# Reading a minibinder interface with a replicative helicase loader/inhibitor

The target, a replicative helicase loader/inhibitor from Eubacteriales: MTRAEVTEIFAVLMMAYPNAEMFKAPDKDSLKAKLAPTITLWTTCLRDIDFWAAQQAVIRVCQTCKFPPTIAEMREAAEAVLHEVRSEISNAYLMARSELQLARLAGRTKEQALEGMPTRTQKVIEAMGGIDAFMPPDKKYFEMERFEQTYETMLRKNPIGLPGSTAGQRQITE

The starting binder, 63 residues long: SLQEDLQRIYERFQRDLASGSGDPQEALSNFFRPAGIVFERYLNGDDPSEDELEALLRRRRRR

The two are predicted to dock like this:
């Protein structure tokens, strides 16, 4: 993450934890003097962390944790987000492949198999160019890498479980 | 104040998510980016004016 991106994370942390010790200072100049080196340290320690994952991670931490995260906790949370994304993608690929293999054995068409897949999986295959882009008639293997890349692109545009959605109605602030 | 300005940005984010009219990733960008700008200006002693804050609170689908 860049310094500007870490500053965005800190703005969110201040909203969620306005009474945290890290944000307590007698005046604006003291607060700046306290936070500036902390933001610099976070930037150095989190330079390799994906900002999209950090955005998801800070929202989750604010929903579940009484105290603001340490650098290590923030890293762990962002890495957990990426692990969950990769696990969802891998499972979606395996389920799509299994559905098509079962359809062939049962004498169902690949279009019928596609209609039985979850909505996001159908949209990913459509974005690839349709079912023949996922399962080419001239190949014995599925286009796993292209499916996984397309899935991740679509998932990052439409992340699940954001605060303020119908699924996440409770505010984190006190 | 900083907390009030950040709270207004957060309330817009909640409305954007609840409306369902936009891309969720754009709603995130319209939350995190303005929040960071306001926070950085506060730390630098260059607090945004009311007019500047209202400009930041305008919805931006494209950049």
């Amino acid at each position: 993450m860049t310094r500007a991106e870490v500053t965005e994370i800190f703005a969110v942390l201040m909203m969620a934890y306005p009474n945290a010790e890290m944000f307590k200072a007698p005046d604006k100049d003291s607060l700046k003097a306290k936070l500036a080196p902390t933001i610099t340290l976070w930037t150095t320690c989190l330079r390799d962390i994906d900002f999209w994952a950090a955005q998801q991670a800070v929202i989750r931490v604010c929903q579940t944790c009484k105290f603001p995260p340490t650098i290590a906790e923030m890293r762990e949370a962002a890495e957990a987000v990426l692990h969950e994304v990769r696990s969802e993608i891998s499972n979606a690929y395996l389920m799509a492949r299994s559905e098509l293999q079962l359809a062939r054995l049962a004498g169902r068409t690949k279009e019928q198999a596609l209609e039985g897949m979850p909505t996001r999986t159908q949209k990913v295959i459509e974005a690839m160019g349709g079912i023949d882009a996922f399962m080419p008639p001239d190949k014995k293997y599925f286009e796993m890498e292209r499916f996984e890349q397309t899935y991740e692109t679509m998932l990052r545009k439409n992340p699940i479980g954001l605060p303020g959605s119908t699924a996440g109605q409770r505010q984190i602030t006190e | 104040s900083l907390q009030e300005d950040l709270q207004r940005i957060y309330e817009r984010f909640q409305r954007d998510l609840a409306s369902g009219s936009g891309d969720p990733q754009e709603a995130l960008s319209n939350f995190f980016r303005p929040a960071g700008i306001v926070f950085e200006r506060y730390l630098n002693g260059d607090d945004p004016s009311e007019d500047e804050l209202e400009a930041l609170l305008r919805r931006r689908r494209r950049r």

The site has a largely nonpolar helical stretch (target A11, V12, M14 and M15), a neighboring surface around target W52, Q55 and I59, and a loop carrying target N158 to L162. The binder's second helix lays F31, F32 and F39 across the helical part, while its first helix reaches target M14 and M15. Binder D47 forms a salt bridge with target K28.

All structures and outcomes here come from computation, not experiment. Each round makes one or more swaps in the incumbent, the best design so far.

## Round 1: L6D and D23Y

Q: Do L6D and D23Y together make this a weaker binder?

A: Yes, it is predicted to be weaker. Binder D6 still meets target M15, but puts a charge where leucine offered a nonpolar surface. Binder D23 only grazes target K157 and N158, whereas Y23 lies against target Q56 and I59 and hydrogen-bonds to Q56 and Q63 as the binder shifts. The charge beside methionine is a plausible cost, but the two swaps cannot be separated.

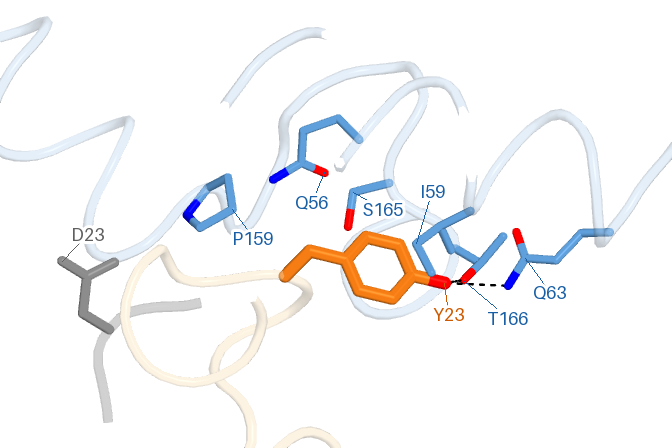
D23Y near target Q56, I59 and Q63, with the old binder laid onto the new pose, the old side chain gray, the new one orange and target residues blue. These views use one predicted model apiece and draw its polar contacts as dashes; only those that persist from model to model count as bonds in the text.

## Round 2: F32W

Q: Verdict on F32W?

A: Strongly detrimental, by prediction. Binder F32 nestles among target E8, V12, Q55, V58 and I59. With tryptophan there, the binder can no longer be placed reliably, suggesting that the larger ring does not fit.

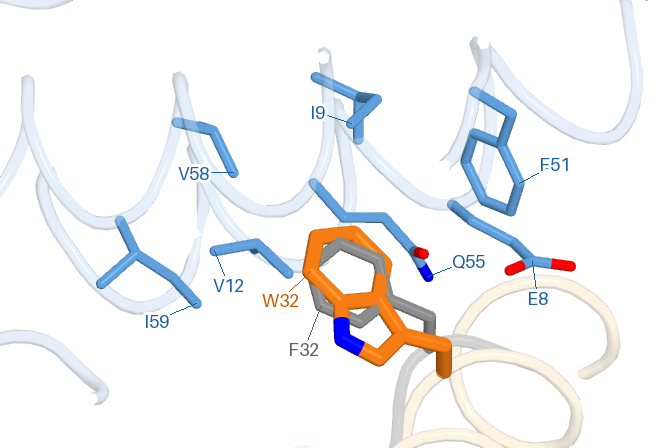
F32W with target E8, V12, Q55, V58 and I59.

## Round 3: P48L

Q: Does P48L retain, exceed or fall short of the incumbent's binding?

A: It is expected to retain it. Neither proline nor leucine in this binder loop keeps contact with the target. Binder Y42 picks up target L31, to no evident advantage, and the swap is left behind.

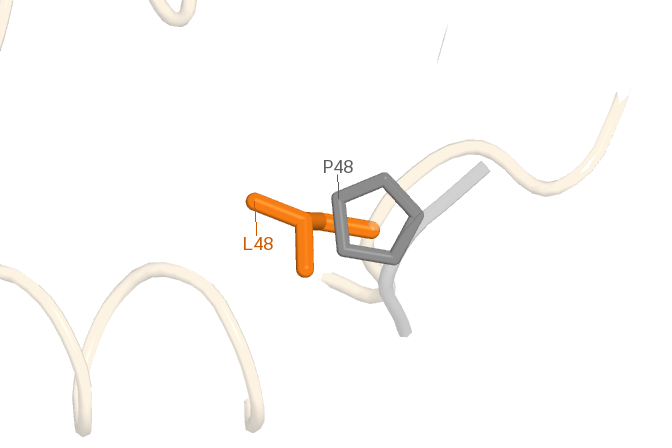
P48L, with no target residue close enough to draw.

## Round 4: R33E

Q: Is the R33E variant a poorer binder than the incumbent?

A: No, it is predicted to be far better, and becomes the incumbent. Arginine and glutamate on the binder's second helix both just brush target E8, so the local contact does not explain the gain. Further along, binder Q25 gains a hydrogen bond to target Q56 and contact with R156, and binder L28 meets target Q55. The swap may act indirectly, by changing how the helix sits.

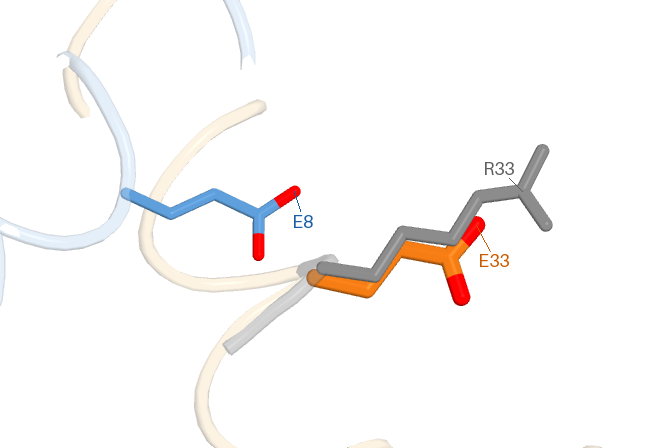
R33E beside target E8.

## Round 5: A35M

Q: How does A35M rate as a change to binding?

A: Harmful, most likely, according to the modelling. Binder A35 scarcely reaches target A11, while methionine presses against target A11, V12 and M15. Despite that added contact, binder Q25 loses its packing on target W52 and its hydrogen bond to Q55. Bulk here may disturb the far end of the helix.

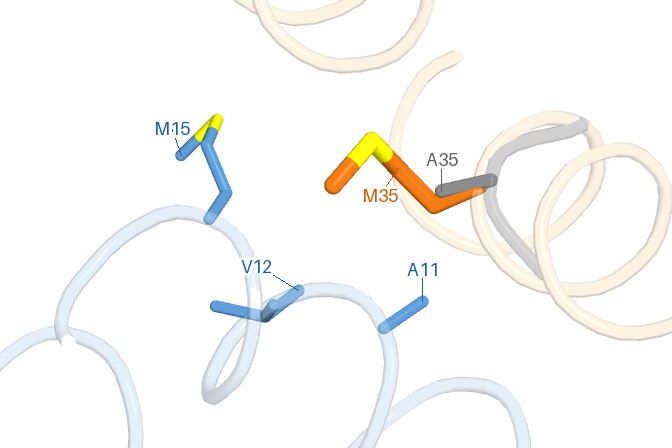
A35M facing target A11, V12 and M15.

## Round 6: L17I and F32V

Q: Might L17I with F32V weaken binding?

A: Yes, greatly, in the prediction, which finds no dependable placement for the binder. Binder L17 has no stable target contact in the incumbent, whereas F32 fills the pocket by target V12, V58 and I59. Valine is probably too small for that role, though L17I could also contribute.

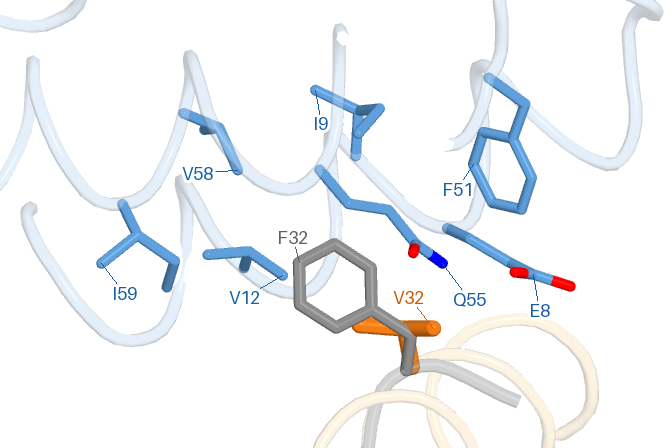
F32V with target V12, Q55, V58 and I59.

## Round 7: E33D

Q: What is the verdict on E33D?

A: Detrimental, as computed. Binder E33 only skims target E8. The shorter aspartate variant makes a backbone hydrogen bond with E8 but brings the two negative charges close. Repulsion may contribute, as may aspartate's poorer suitability for a helix.

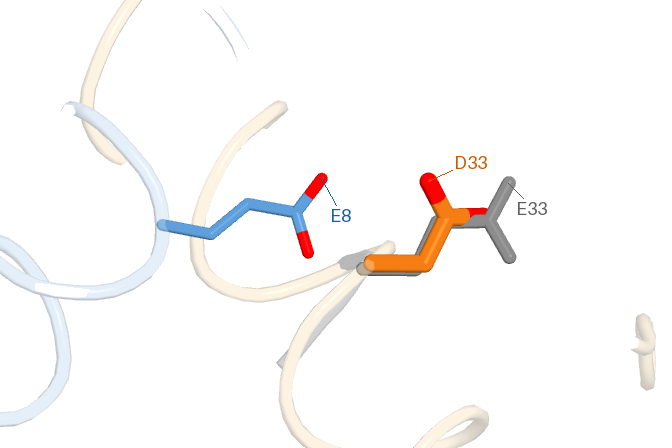
E33D beside target E8.

## Round 8: D23S

Q: How does D23S compare with the incumbent's binding?

A: It is predicted to match it, so D23 stays. Serine in this binder loop rests against target K157 just as aspartate does, suggesting that a negative charge is unnecessary here.

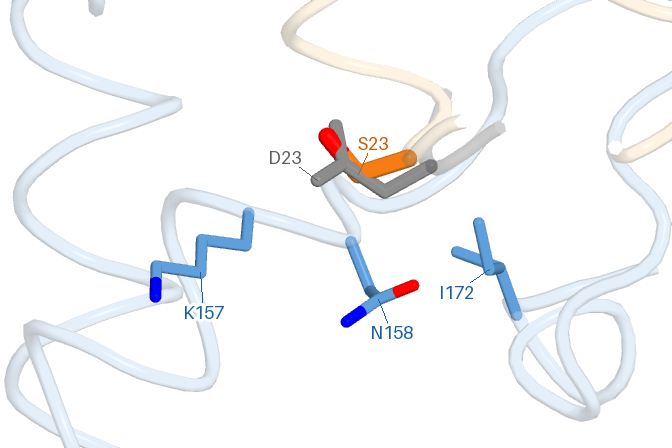
D23S near target K157 and N158.

## Round 9: L6F

Q: Does L6F give a poorer binder?

A: No, an equivalent one by prediction. Binder L6 touches target M15, and phenylalanine extends that contact to target A11 and M14, while binder Q25 loses target R156. The ring suits this nonpolar patch, but the wider coverage does not displace the incumbent.

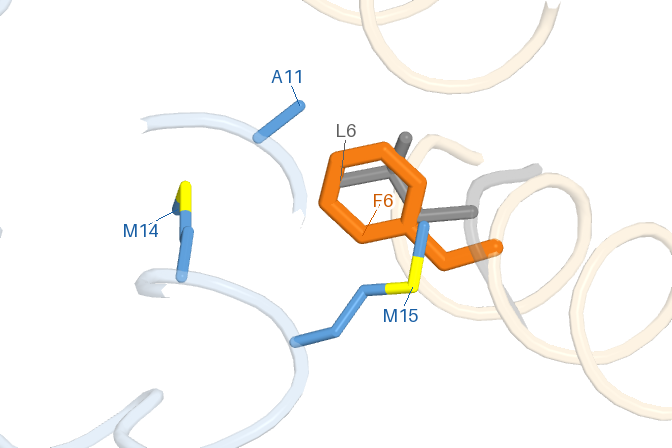
L6F against target A11, M14 and M15.

## Round 10: L17Y

Q: How should L17Y be rated?

A: Most likely harmful to predicted binding. Where binder L17 holds no lasting contact, tyrosine lies on target L162 and P163 and hydrogen-bonds to the P163 backbone. However, binder Q25 loses target R156 and binder L28 loses target Q55. Reaching for the loop may unsettle the second helix.

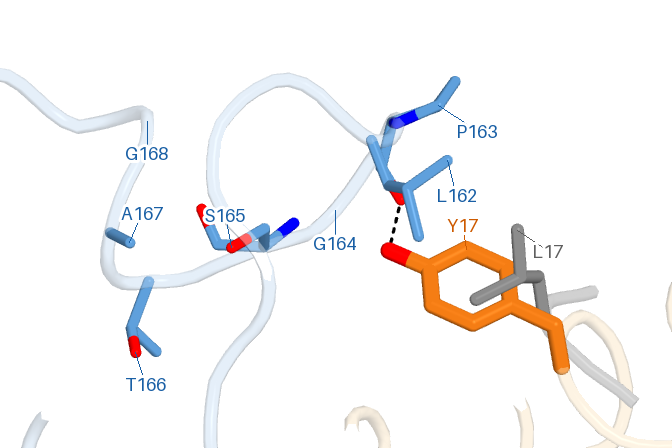
L17Y by the target loop containing L162, P163 and G164.

## Round 11: E33L and F39L

Q: Would E33L and F39L leave the binder weaker?

A: Not weaker, just equivalent in the modelling, and neither is kept. Binder L33 grazes target E8 as glutamate does. Binder L39 keeps phenylalanine's contacts with target F10, A11 and M14, trading L35 for T7. Unless the swaps offset each other, position 39 needs no ring and position 33 no negative charge. Round 4's gain may thus owe more to removing arginine than to adding glutamate.

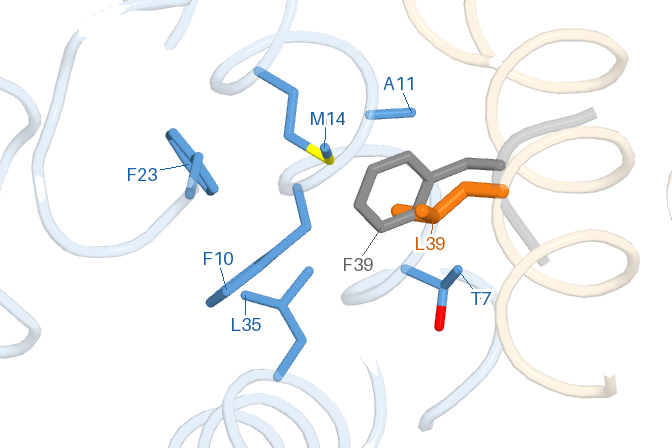
F39L among target T7, F10, A11, M14 and L35.

## Round 12: Q3F

Q: And the verdict on Q3F?

A: Neutral, as predicted, so Q3 remains. Near the start of the binder's first helix, glutamine lightly touches target M14 and P18, while phenylalanine settles on P18. Rings often pair well with proline, but this peripheral contact appears to add little.

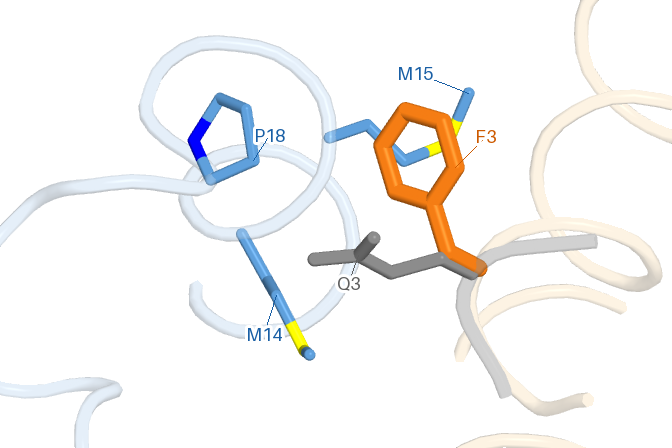
Q3F near target M14, M15 and P18.

## Round 13: F13Q and E40D

Q: Do F13Q and E40D retain, exceed or fall short of the incumbent's binding?

A: They are computed to fall far short. Binder position 13 has no consistent target contact before or after, and position 40 only brushes target T7. Yet the binder shifts, and its D23, P24 and Q25 lose packing on target K157, N158 and W52, respectively. Direct contacts do not explain this; losing a nonpolar ring or placing aspartate in a helix could disturb the binder's own fold.

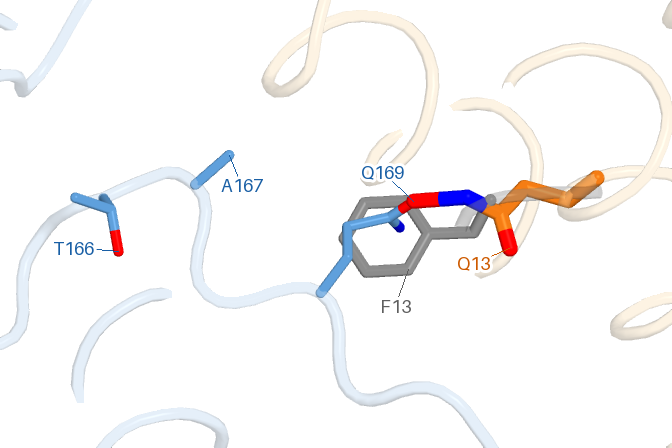
F13Q near target T166, A167 and Q169.

## Round 14: L6F and S29D

Q: Is the variant with L6F and S29D a poorer binder?

A: No, it is predicted to be better, and becomes the incumbent with R33E still in place. Binder F6 again spreads over target A11, M14 and M15. Binder S29 makes no lasting contact, but aspartate hydrogen-bonds to target Q55, whose amide is a natural partner for a carboxylate. Since L6F alone is neutral, S29D probably supplies the gain, though it may need F6 alongside it.

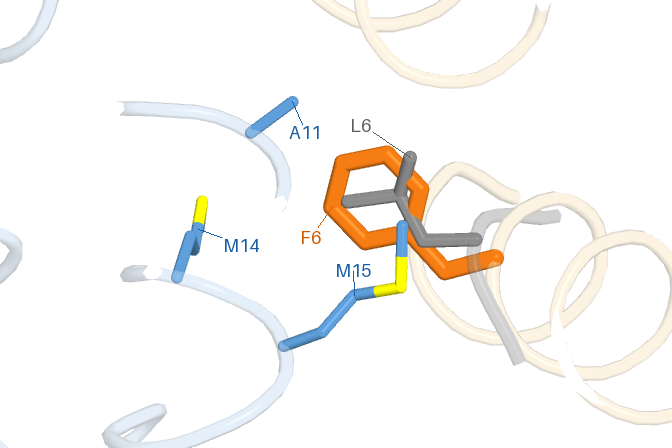
L6F with target A11, M14 and M15.

## Round 15: A35F

Q: How does A35F rate?

A: Very harmful, most likely, on the computed outcome. Alanine here lightly touches target A11 and M15. Phenylalanine sits against both, while binder F31 loses M15 and binder Y10 gains it. Together with A35M, this suggests that the gap leaves room only for a small side chain.

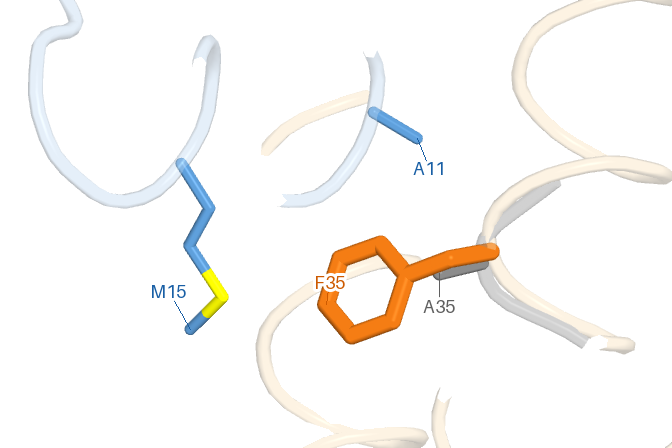
A35F facing target A11 and M15.

## Round 16: A55E

Q: Does A55E weaken binding?

A: No, predicted binding is about the same, and A55 stays. This position on the binder's third helix makes no sustained target contact with either side chain, so the added charge has no obvious partner there.

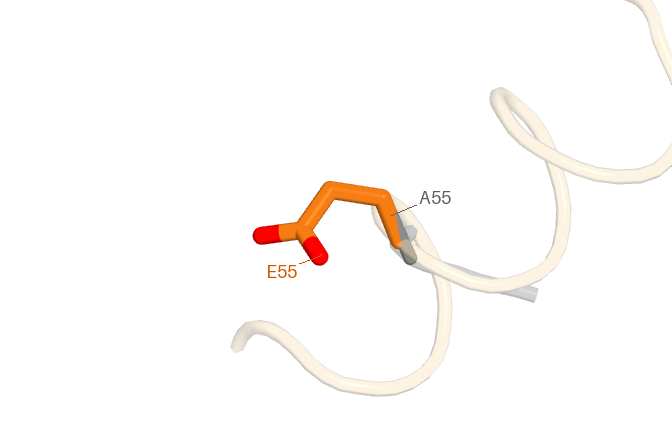
A55E, with no target residue near enough to show.

## Round 17: D23W

Q: Verdict on D23W?

A: Neutral in the prediction, and not carried forward. Tryptophan keeps binder D23's contact with target K157 and adds N158, while binder Q25 trades target P159 for R156. With serine also tolerated, this loop position seems to accept very different sizes.

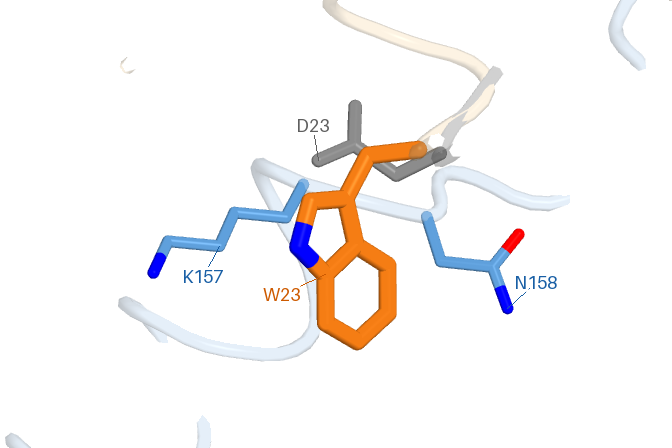
D23W against target K157 and N158.

## Round 18: Q25W and L28S

Q: Where do Q25W and L28S stand against the incumbent's binding?

A: Far short of it, by prediction. Binder Q25 hydrogen-bonds to target W52, Q55, Q56 and the K157 backbone; tryptophan merely leans on W52 and Q55. Binder L28 covers target Q55, I59 and L162; serine offers only a hydrogen bond to Q55. The binder shifts, and its F6 loses target A11. Both the polar network and the nonpolar packing are lost, so neither swap can be blamed alone.

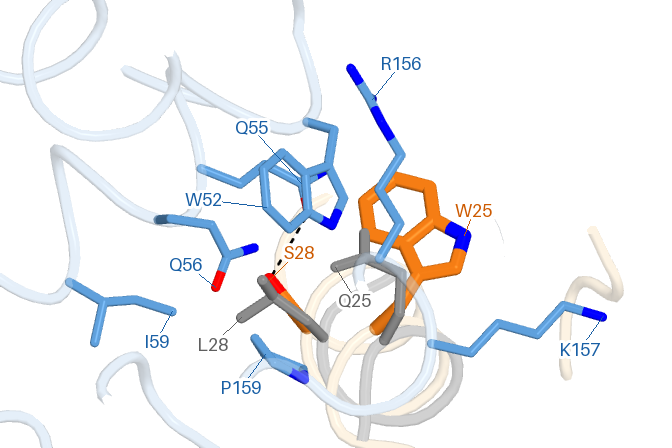
Q25W and L28S with target W52, Q55, Q56, I59 and K157.

## The best design

The round 14 design, carrying L6F, S29D and R33E, is the best overall and is predicted to bind far better than the start.

Its sequence: SLQEDFQRIYERFQRDLASGSGDPQEALDNFFEPAGIVFERYLNGDDPSEDELEALLRRRRRR

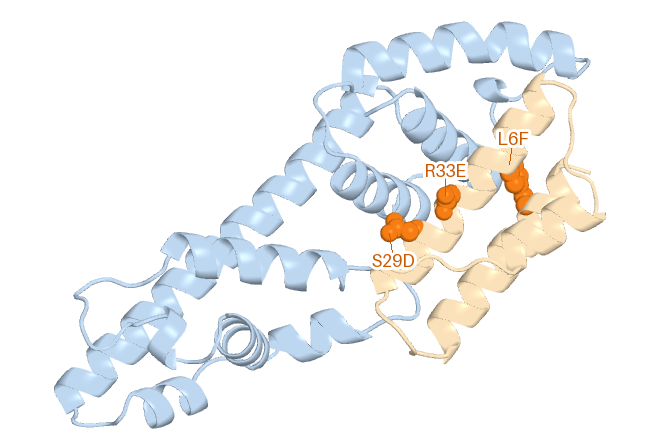
The whole final complex, with the target pale blue, the binder pale orange and the side chains that differ from the start as orange spheres.

## What this target wants

The predictions favor a binder whose second helix carries the interface. They favor phenylalanine at binder position 32, in the pocket by target V12, V58 and I59, supported by nonpolar side chains at 28, 31, 39 and 43. On the first helix, leucine or phenylalanine at 6 suits target M15.

At the polar end, the preferred design has binder Q25 bonding to target W52, Q55 and Q56, and binder D29 also engaging Q55. At the other end, binder D47 pairs with target K28, a contact no swap tests. Binder position 33 does better with glutamate than with arginine or aspartate, and may accept leucine.

The predictions discourage bulk at binder position 35, tryptophan at 32 and tyrosine at 17. Paired swaps also counsel caution over shrinking F32, charging position 6, or replacing F13, E40, Q25 or L28. Positions 3, 23, 48 and 55 tolerate the single swaps tried. Extra contact is not enough by itself: the favored designs keep the second helix seated, with its nonpolar packing and polar network both intact.